Minibinder design against a Bacillota PTS EIIA domain

The target is a PTS EIIA type-2 domain-containing protein from Bacillota.

Target sequence: MKFLDPGLIALDVDAADAAAAIRAAGALLADAGAVEPGYVEAMVASYEEKGPYFVLAPHIALPHAKPEDGVREASVALARLRQPVVFGHAKNDPVSLVFALGASSSEEHIALLRRLTSLLNNPAHVEQLKSASSTQEIEELLKQVN

Starting binder sequence: MSKEIREEAKERKGLTPDEADSVLEFAEGIADHASEPLTDKEARKLLKALWLIVASVLGRLTAKQREALLAEQ

Here is the predicted structure of the unmutated complex.
Amino acid sequence: MKFLDPGLIALDVDAADAAAAIRAAGALLADAGAVEPGYVEAMVASYEEKGPYFVLAPHIALPHAKPEDGVREASVALARLRQPVVFGHAKNDPVSLVFALGASSSEEHIALLRRLTSLLNNPAHVEQLKSASSTQEIEELLKQVN
Amino acid sequence: MSKEIREEAKERKGLTPDEADSVLEFAEGIADHASEPLTDKEARKLLKALWLIVASVLGRLTAKQREALLAEQ
Repeated sequence: MKFLDPGLIALDVDAADAAAAIRAAGALLADAGAVEPGYVEAMVASYEEKGPYFVLAPHIALPHAKPEDGVREASVALARLRQPVVFGHAKNDPVSLVFALGASSSEEHIALLRRLTSLLNNPAHVEQLKSASSTQEIEELLKQVN
Repeated sequence: MSKEIREEAKERKGLTPDEADSVLEFAEGIADHASEPLTDKEARKLLKALWLIVASVLGRLTAKQREALLAEQ
């Protein structure tokens, strides 16, 4: 499992729209070898086909695709957007934190989400993610909740 | 997911109807990925994890309440 390892966190990401934001977060997974490049395009296609169902809470999106689209290892990457982006969600727009998920089964999705409950355990942690000046600050937060 | 599990998720205290709908919408999206239907156990685990994320980021739980829920397994 690759859960927000160094290199899976990008701060100050520029994205003109939701598709670009999803690609940026997915590219972190692909560059780390956790998913195939085709998985990233599948994440964008899923957004375009099904809409922003993965915008779970204010500021927070968890885009993903199907296991058969090319997951090599259970994984989570974070792209923090420099400017918040509208995904078209009726209640939770705009998005600042894009957590790309690579999961090969329902069990792996559940495991990744359970790990995320520790990181996303109160509003202060969300603010720390949005305001961190370096990936080291996020790495320290991960140590405290793990 | 079964109708019973959907109703259980909507009735869990601490979230508004719109917030609970976001949890259900996400869980349905995960279920639509699967080649096989989620078991009831898997669906309940998924919904609990999503509920905890949403309730936590919105400040709806004390640290004590969250610890108690995580300990339930």

All structures and binding outcomes here are computed, and none comes from an experiment.

1. D18E/D32R/I53V/L70V mutates the starting binder. Its Ile53, in helix 3, rests against the target's Leu56, Leu113, Thr117 and Leu120. Its Asp18 meets target Lys91, while Asp32 and Leu70 graze target Lys50 and Thr117. Predicted affinity is essentially unchanged, so the start remains the working design. The shorter Val53 keeps target Leu56 and Leu113 but misses Leu120, and Arg32 brings a positive charge near target Lys50, at no evident net cost.

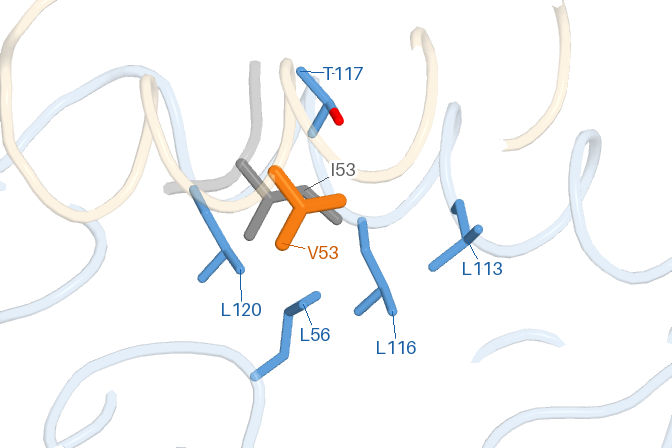
I53V, with the old side chain gray, the new one orange, and target Leu56, Leu113, Leu116, Thr117 and Leu120 blue. In every panel, a dashed line is a polar contact in that particular model; the discussion ignores those that don't recur across predictions.

2. I30V/E42Q/I53M/S56N revisits binder position 53 and changes Ile30, which touches target His64 and His109, Glu42, which lies near the like-charged target Glu107, and Ser56, which meets target Asn121. The variant ranks about level and is not kept. Gln42 hydrogen-bonds to target Glu107 and Met53 extends to target Leu62 and Leu116, but Val30 loses target His64. Gains and losses may cancel.

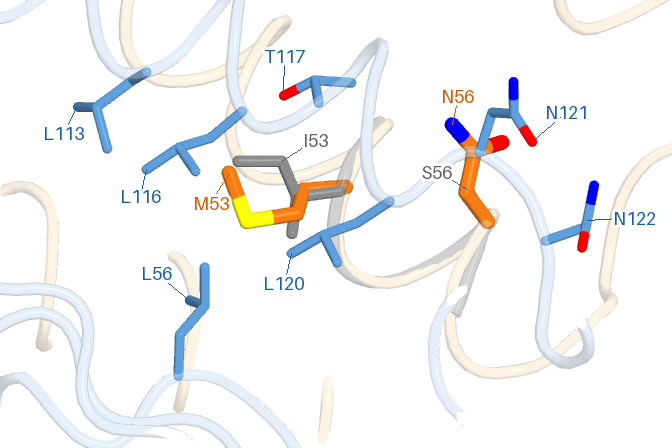
I53M and S56N beside target Leu56, Leu113, Leu116, Thr117, Leu120 and Asn121.

3. E42Q/S56M replaces the same two residues of binder helix 3, those facing target Glu107 and Asn121. Predicted affinity rises, and this becomes the working design. Gln42 trades charge repulsion for a hydrogen bond, while Met56 lies across target Thr117 and Asn121. Binder Leu70 now meets that pair too. Both charge relief and fuller packing plausibly help, though their shares cannot be separated.

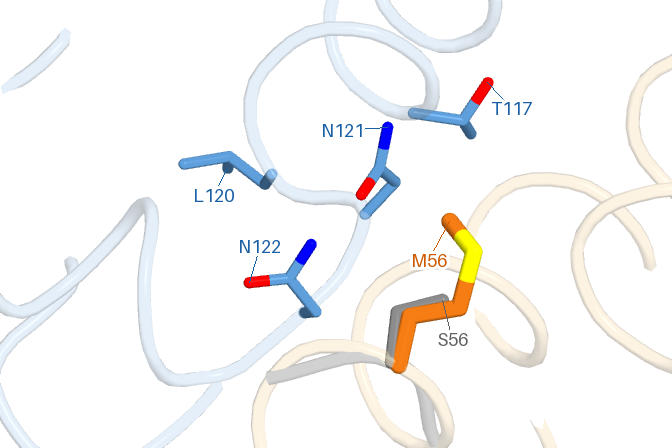
S56M beside target Thr117, Leu120, Asn121 and Asn122.

4. H33F/L38Y changes binder His33, which hydrogen-bonds to target Ser46 and Tyr53 and leans on Lys50, Ala65 and Lys66, and the binder's loop residue Leu38, which skims target Ser106. The variant comes out behind in the prediction. Phe33 fills much the same space without the hydrogen bonds, and Tyr38 settles against target Ser106. Leaving polar partners unpaired is a likely cost.

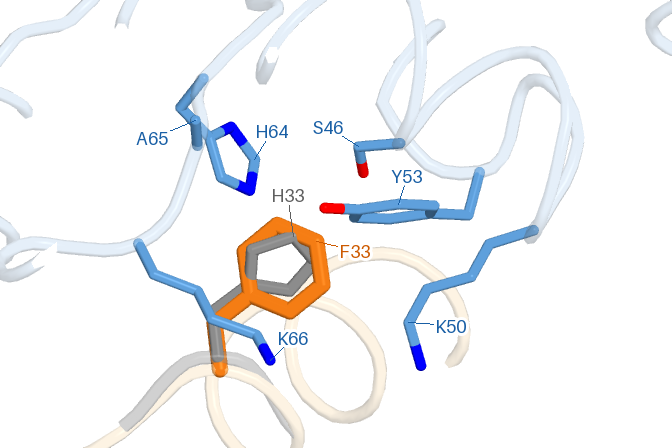
H33F among target Ser46, Lys50, Tyr53, His64, Ala65 and Lys66.

5. F26E/K45L/L58Y/R66S alters binder Phe26, which sits in helix 2 against target Phe54, Leu56, Leu62 and His64. Binder Lys45 touches target Ile110 near Arg114, Leu58 touches target Pro58, and Arg66 hydrogen-bonds to the backbone of target Asn121. Predicted affinity falls sharply, and the complex cannot be modelled reliably. A charge facing a largely nonpolar patch makes Glu26 a suspect, but no new contacts are available to check this.

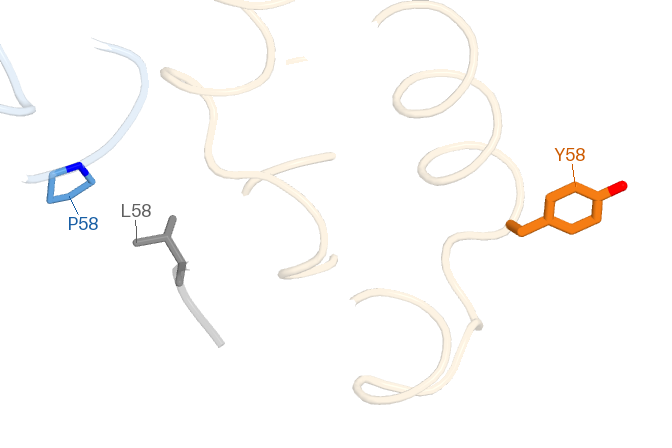
L58Y near target Pro58, with the variant laid onto the earlier design's pose.

6. E25K/L70Q replaces binder Glu25, which lies against target Tyr53 and hydrogen-bonds to His89, and binder Leu70, which covers target Thr117 and Asn121 from helix 4. The variant ranks far worse. Lys25 loses the His89 bond and scarcely reaches Tyr53, while Gln70 retains only Asn121. Binder Ser22 and His33 also lose hydrogen bonds, to target Asn92 and Tyr53, suggesting that the charge reversal unsettles the polar contacts along helix 2.

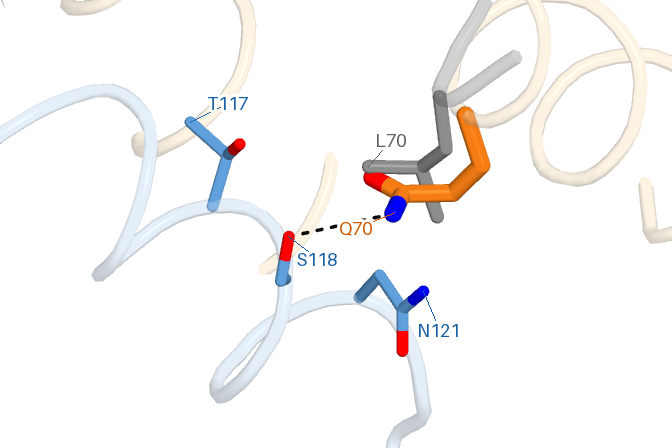
L70Q beside target Thr117, Ser118 and Asn121.

7. S22F/F26E/L52A/M56Q changes binder Ser22, hydrogen-bonded to target Asn92, and Phe26 on the nonpolar patch, along with Leu52 and Met56, which both touch target Thr117. Predicted affinity decreases steeply, and the binder adopts another pose. Phe22 now occupies target Phe54 and Leu56, Glu26 hydrogen-bonds to target Tyr53, His64 and His109, and Gln56 bonds to target Ser118. Ala52 loses contact. The shift may let the new ring replace the old one while the acid finds polar partners.

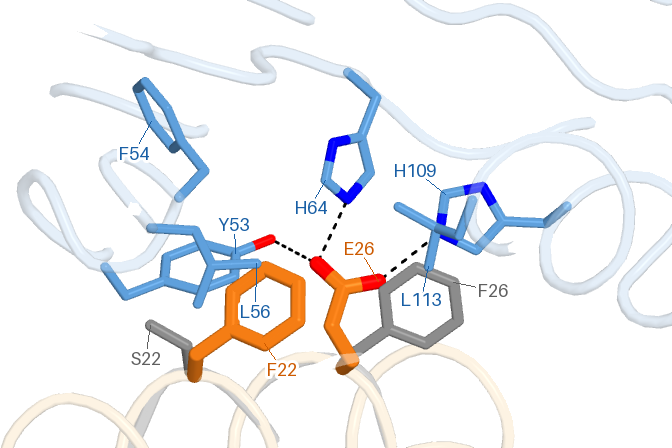
F26E and S22F near target Tyr53, Phe54, Leu56, His64 and His109, with the old binder laid onto the new pose.

8. D18E/M56Q mutates binder Asp18, which in the working design forms a salt bridge with target Lys91, and Met56, which spans target Thr117 and Asn121. Predicted affinity falls. Glu18 still touches Lys91 but without the bridge. Gln56 hydrogen-bonds to the target backbone at Thr117 and Leu120, while binder Arg66 loses its hold on target Asn121 and Asn122. The new bonds apparently do not repay these losses.

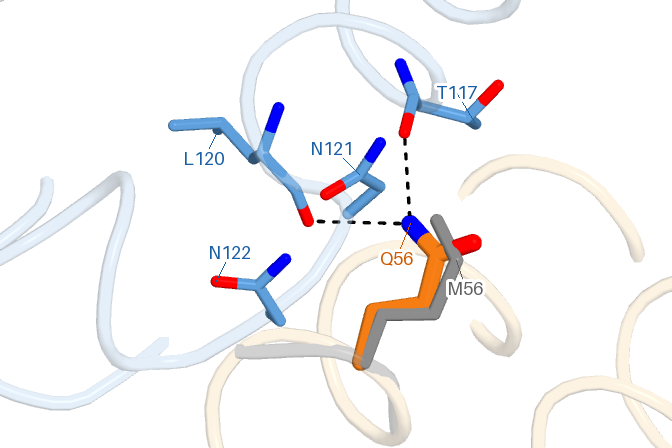
M56Q beside target Thr117, Leu120, Asn121 and Asn122.

9. H33N/A49T/L58N/Q65E changes binder His33, bonded to target Ser46 and Tyr53, and Ala49, which only brushes target Leu113, Arg114 and Thr117. Binder Leu58 touches target Pro58, and Gln65 has no lasting partner. This variant comes out ahead in the prediction and becomes the working design. Asn33 hydrogen-bonds to target Lys50 and Tyr53, and the larger Thr49 rests on target Leu113 and Arg114. Asn58 makes only faint contact and Glu65 nothing lasting, so positions 33 and 49 are the likelier contributors.

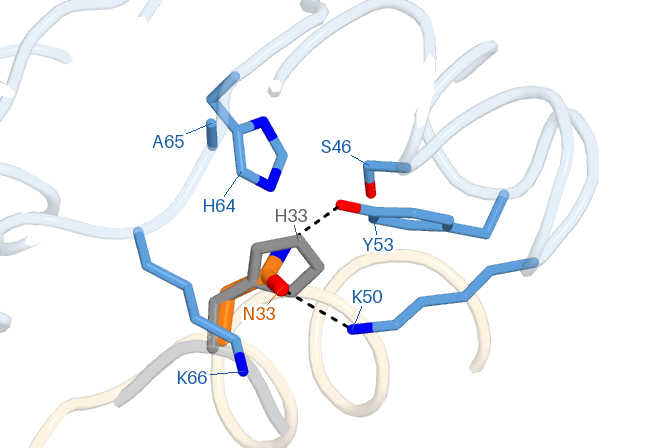
H33N among target Ser46, Lys50, Tyr53, His64, Ala65 and Lys66.

10. S22N/L52I replaces binder Ser22, the partner of target Asn92, and Leu52, which lies against target Thr117. The variant ranks worse. Ile52 keeps its contact, but Asn22 no longer makes the hydrogen bond, perhaps because the short hydroxyl side chain fits the spacing better. Binder Gln73 also moves its hydrogen bond from target Thr117 to Arg114.

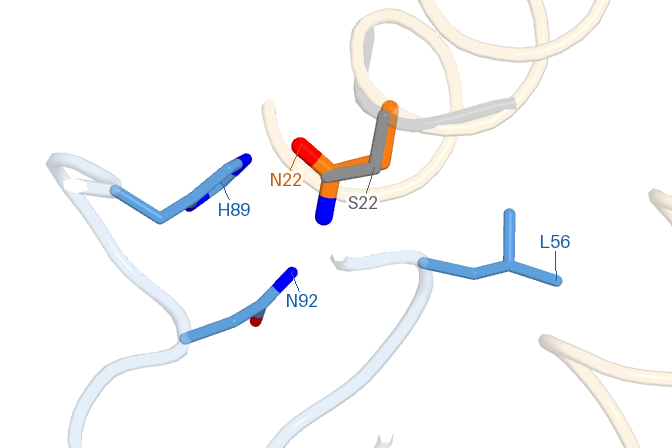
S22N near target Leu56, His89 and Asn92.

11. G29E/M56S adds a side chain at binder Gly29, just within reach of target Tyr53, and shortens Met56 over target Thr117 and Asn121. Predicted affinity decreases. Glu29 gains a salt bridge with target Lys50, but binder Ser22 and Glu25 lose their hydrogen bonds, possibly because the added bulk nudges helix 2. Ser56 bonds to the backbone of target Asn121 and gives up Thr117, another plausible cost.

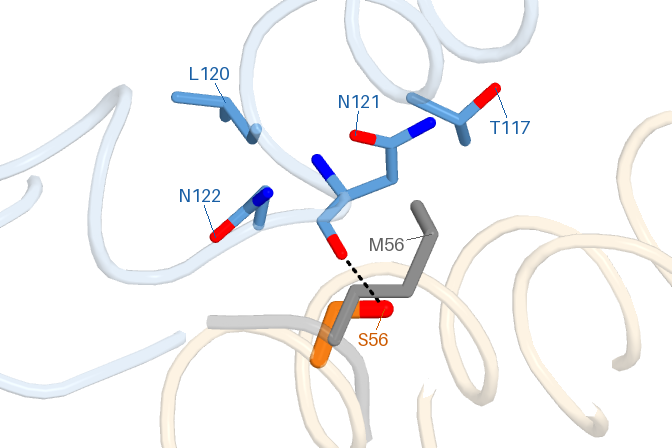
M56S beside target Thr117, Leu120, Asn121 and Asn122.

12. N33H/Q42E/T49A/M56S restores the starting residues at four binder positions. At present Asn33 bonds to target Lys50 and Tyr53, Gln42 bonds to target Glu107, Thr49 meets target Leu113 and Arg114, and Met56 meets target Thr117 and Asn121. The variant comes out far behind in the prediction. His33 regains target Ser46, but the repulsion at Glu42 returns, and Ala49 and Ser56 cover less of the target. These positions matter as a group, and the retained Asn58 and Glu65 do not make up for them.

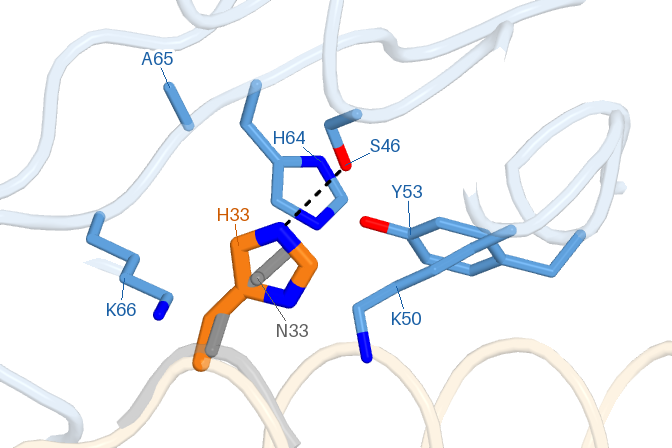
N33H among target Ser46, Lys50, Tyr53, His64, Ala65 and Lys66.

13. D18T/I30L/D32T/L70W changes binder Asp18, paired with target Lys91, Ile30, against target His64 and His109, Asp32, loosely near target Lys50 and Lys66, and Leu70, on target Thr117 and Asn121. Predicted affinity falls. Thr18 cannot form the salt bridge, Leu30 loses target His64, and Trp70 exchanges target Asn121 for Ser118. Thr32 gains hydrogen bonding to target Lys50, which seems too little to compensate.

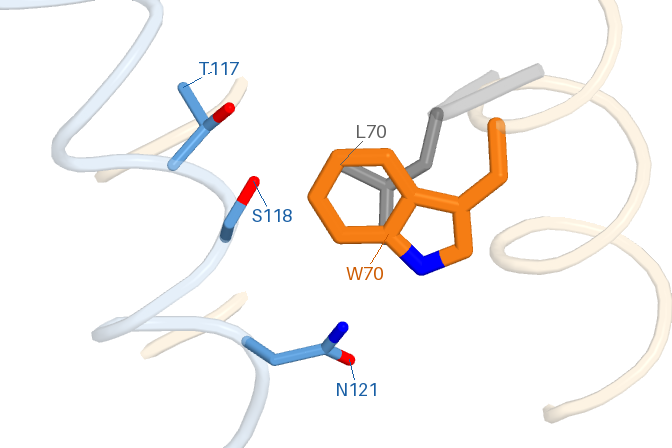
L70W beside target Thr117, Ser118 and Asn121.

14. I53L/M56R/L61Q/Q73R alters binder Ile53, Met56 and Gln73, which all touch target Thr117, and the binder's loop residue Leu61, which has no regular partner. It ranks much worse. Leu53 loses target Leu113, Arg56 bonds to target Asn121 but leaves Thr117, and Arg73 falls out of contact. Binder Arg66 and Leu70 lose contacts too, so the cluster around target Thr117 and Asn121 appears to loosen as a whole.

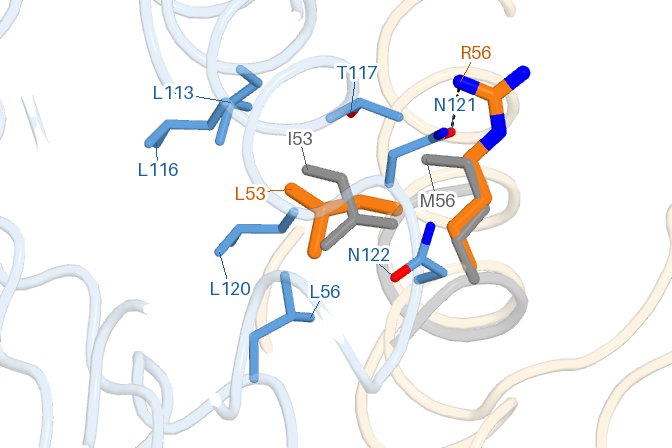
M56R and I53L beside target Leu56, Leu113, Thr117, Leu120 and Asn121.

15. E25D/K45E/L50K/L70I mutates binder Glu25, bonded to target His89, Lys45, on target Ile110 near Arg114, Leu50, against target Leu56 and Leu113, and Leu70, on target Thr117 and Asn121. Predicted affinity decreases greatly, and no trustworthy binding arrangement emerges. Glu45 might have complemented target Arg114, but Lys50 would put a charge between the target's leucines. That is a likely problem, though the other mutations cannot be excluded.

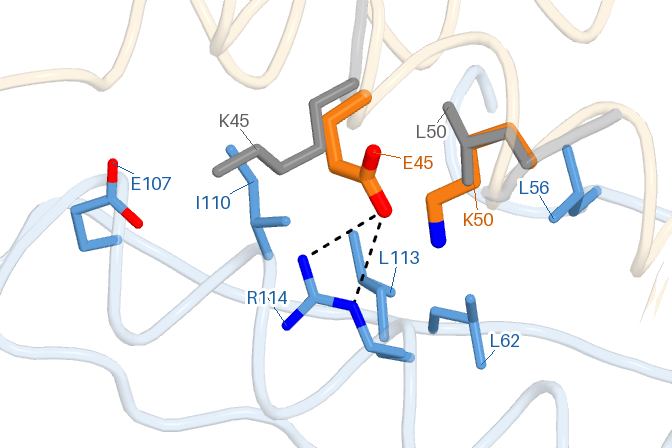
K45E and L50K near target Leu56, Leu62, Glu107, Ile110, Leu113 and Arg114.

16. F26Q/D32E/S35P/N58Y replaces binder Phe26 on the nonpolar patch and Ser35, a loop residue bonded to target Glu68. Binder Asp32 and Asn58 have only glancing contacts, near target Lys50 and Pro58. Predicted affinity holds about steady, and the working design stays. Gln26 keeps target Phe54 and Leu56 and bonds to the Leu62 backbone. Glu32 forms a salt bridge with target Lys50, while Pro35 and Tyr58 meet target Pro67 and Pro58. A neutral amide thus seems tolerable at position 26, although the other mutations may mask a cost.

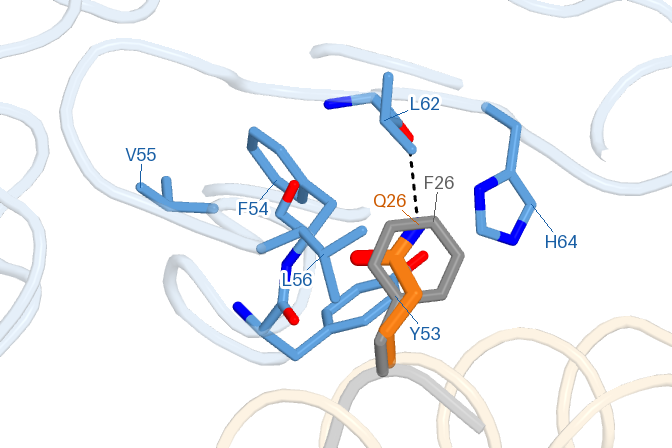
F26Q among target Tyr53, Phe54, Val55, Leu56, Leu62 and His64.

17. E25V/Q42G changes the binder residues that hydrogen-bond to target His89 and Glu107. The variant comes out behind in the prediction. Val25 still touches target Tyr53, and Gly42 only grazes target Ile110. Neither can make the former side-chain bond, which probably explains the decline, and glycine may also weaken helix 3.

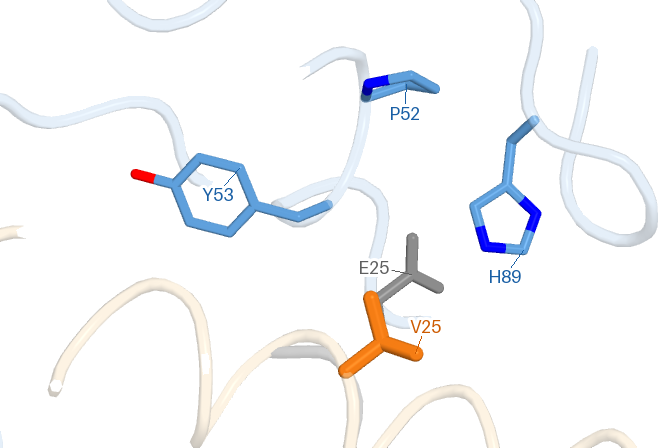
E25V near target Pro52, Tyr53 and His89.

18. G14N/I53M mutates binder Gly14, a loop residue without a consistent partner, and Ile53, which rests on target Leu56, Leu113 and Thr117. The ranking hardly moves, and the variant is not kept. Asn14 stays out of contact. Met53 reaches target Leu116 and Leu120 but loses Leu56, suggesting that this site accepts different nonpolar shapes about equally.

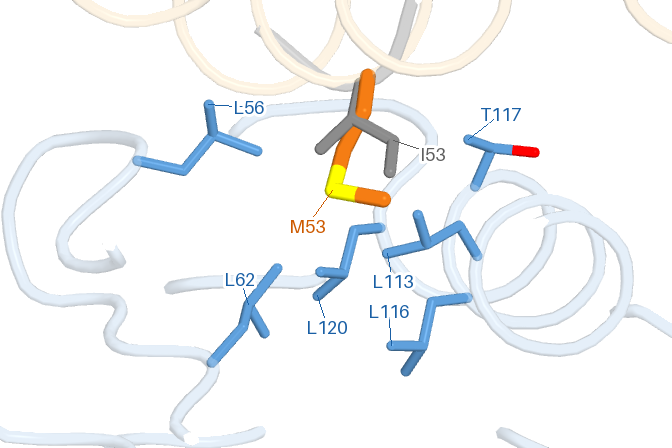
I53M among target Leu56, Leu62, Leu113, Leu116, Thr117 and Leu120.

The best design overall is that of trial 9, which carries H33N/E42Q/A49T/S56M/L58N/Q65E. It ranks better than the start, and its interface is predicted with confidence.

Final binder sequence: MSKEIREEAKERKGLTPDEADSVLEFAEGIADNASEPLTDKQARKLLKTLWLIVAMVNGRLTAKEREALLAEQ

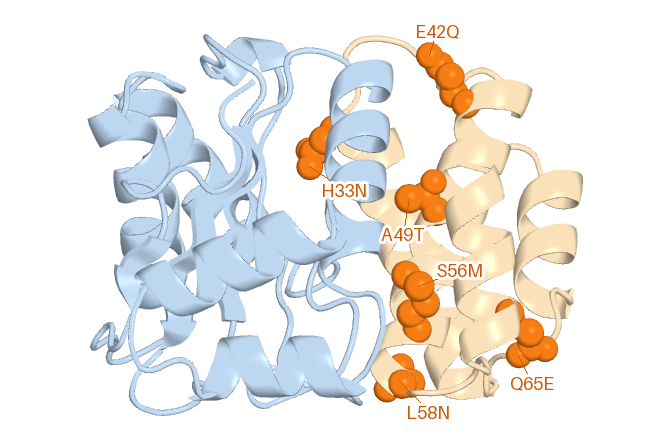
The final complex, with the target pale blue, the binder pale orange, and side chains that differ from the start as orange spheres.

The predictions favor a largely nonpolar center, with binder Phe26, Leu50, Ile53, Val54 and Val57 covering target Phe54, Leu56, Ile60, Leu62, Leu113 and Leu120, and binder Ile30 and Leu46 meeting target His64, His109 and Ile110. Binder position 53 also accommodates Val or Met, and position 26 may accept Gln. Charges at 26 or 50 are best avoided, as every variant carrying one ranks far worse.

Around that center, the predictions favor specific polar pairs: binder Asp18 with target Lys91, Ser22 with Asn92, Glu25 with His89, Asn33 with Lys50 and Tyr53, and neutral Gln42, in place of an acid, with Glu107. Every variant that replaces binder Ser22 or Glu25 ranks worse, as does the one with Phe33.

Along target Leu113 to Asn121, the predictions favor binder Thr49, Met56 and Leu70 for packing, with Arg66 and Gln73 supplying hydrogen bonds. Variants that replace Met56 with Ser, Gln or Arg all lose predicted affinity despite new hydrogen bonds. Because every trial combines mutations, each of these single-position preferences remains an inference.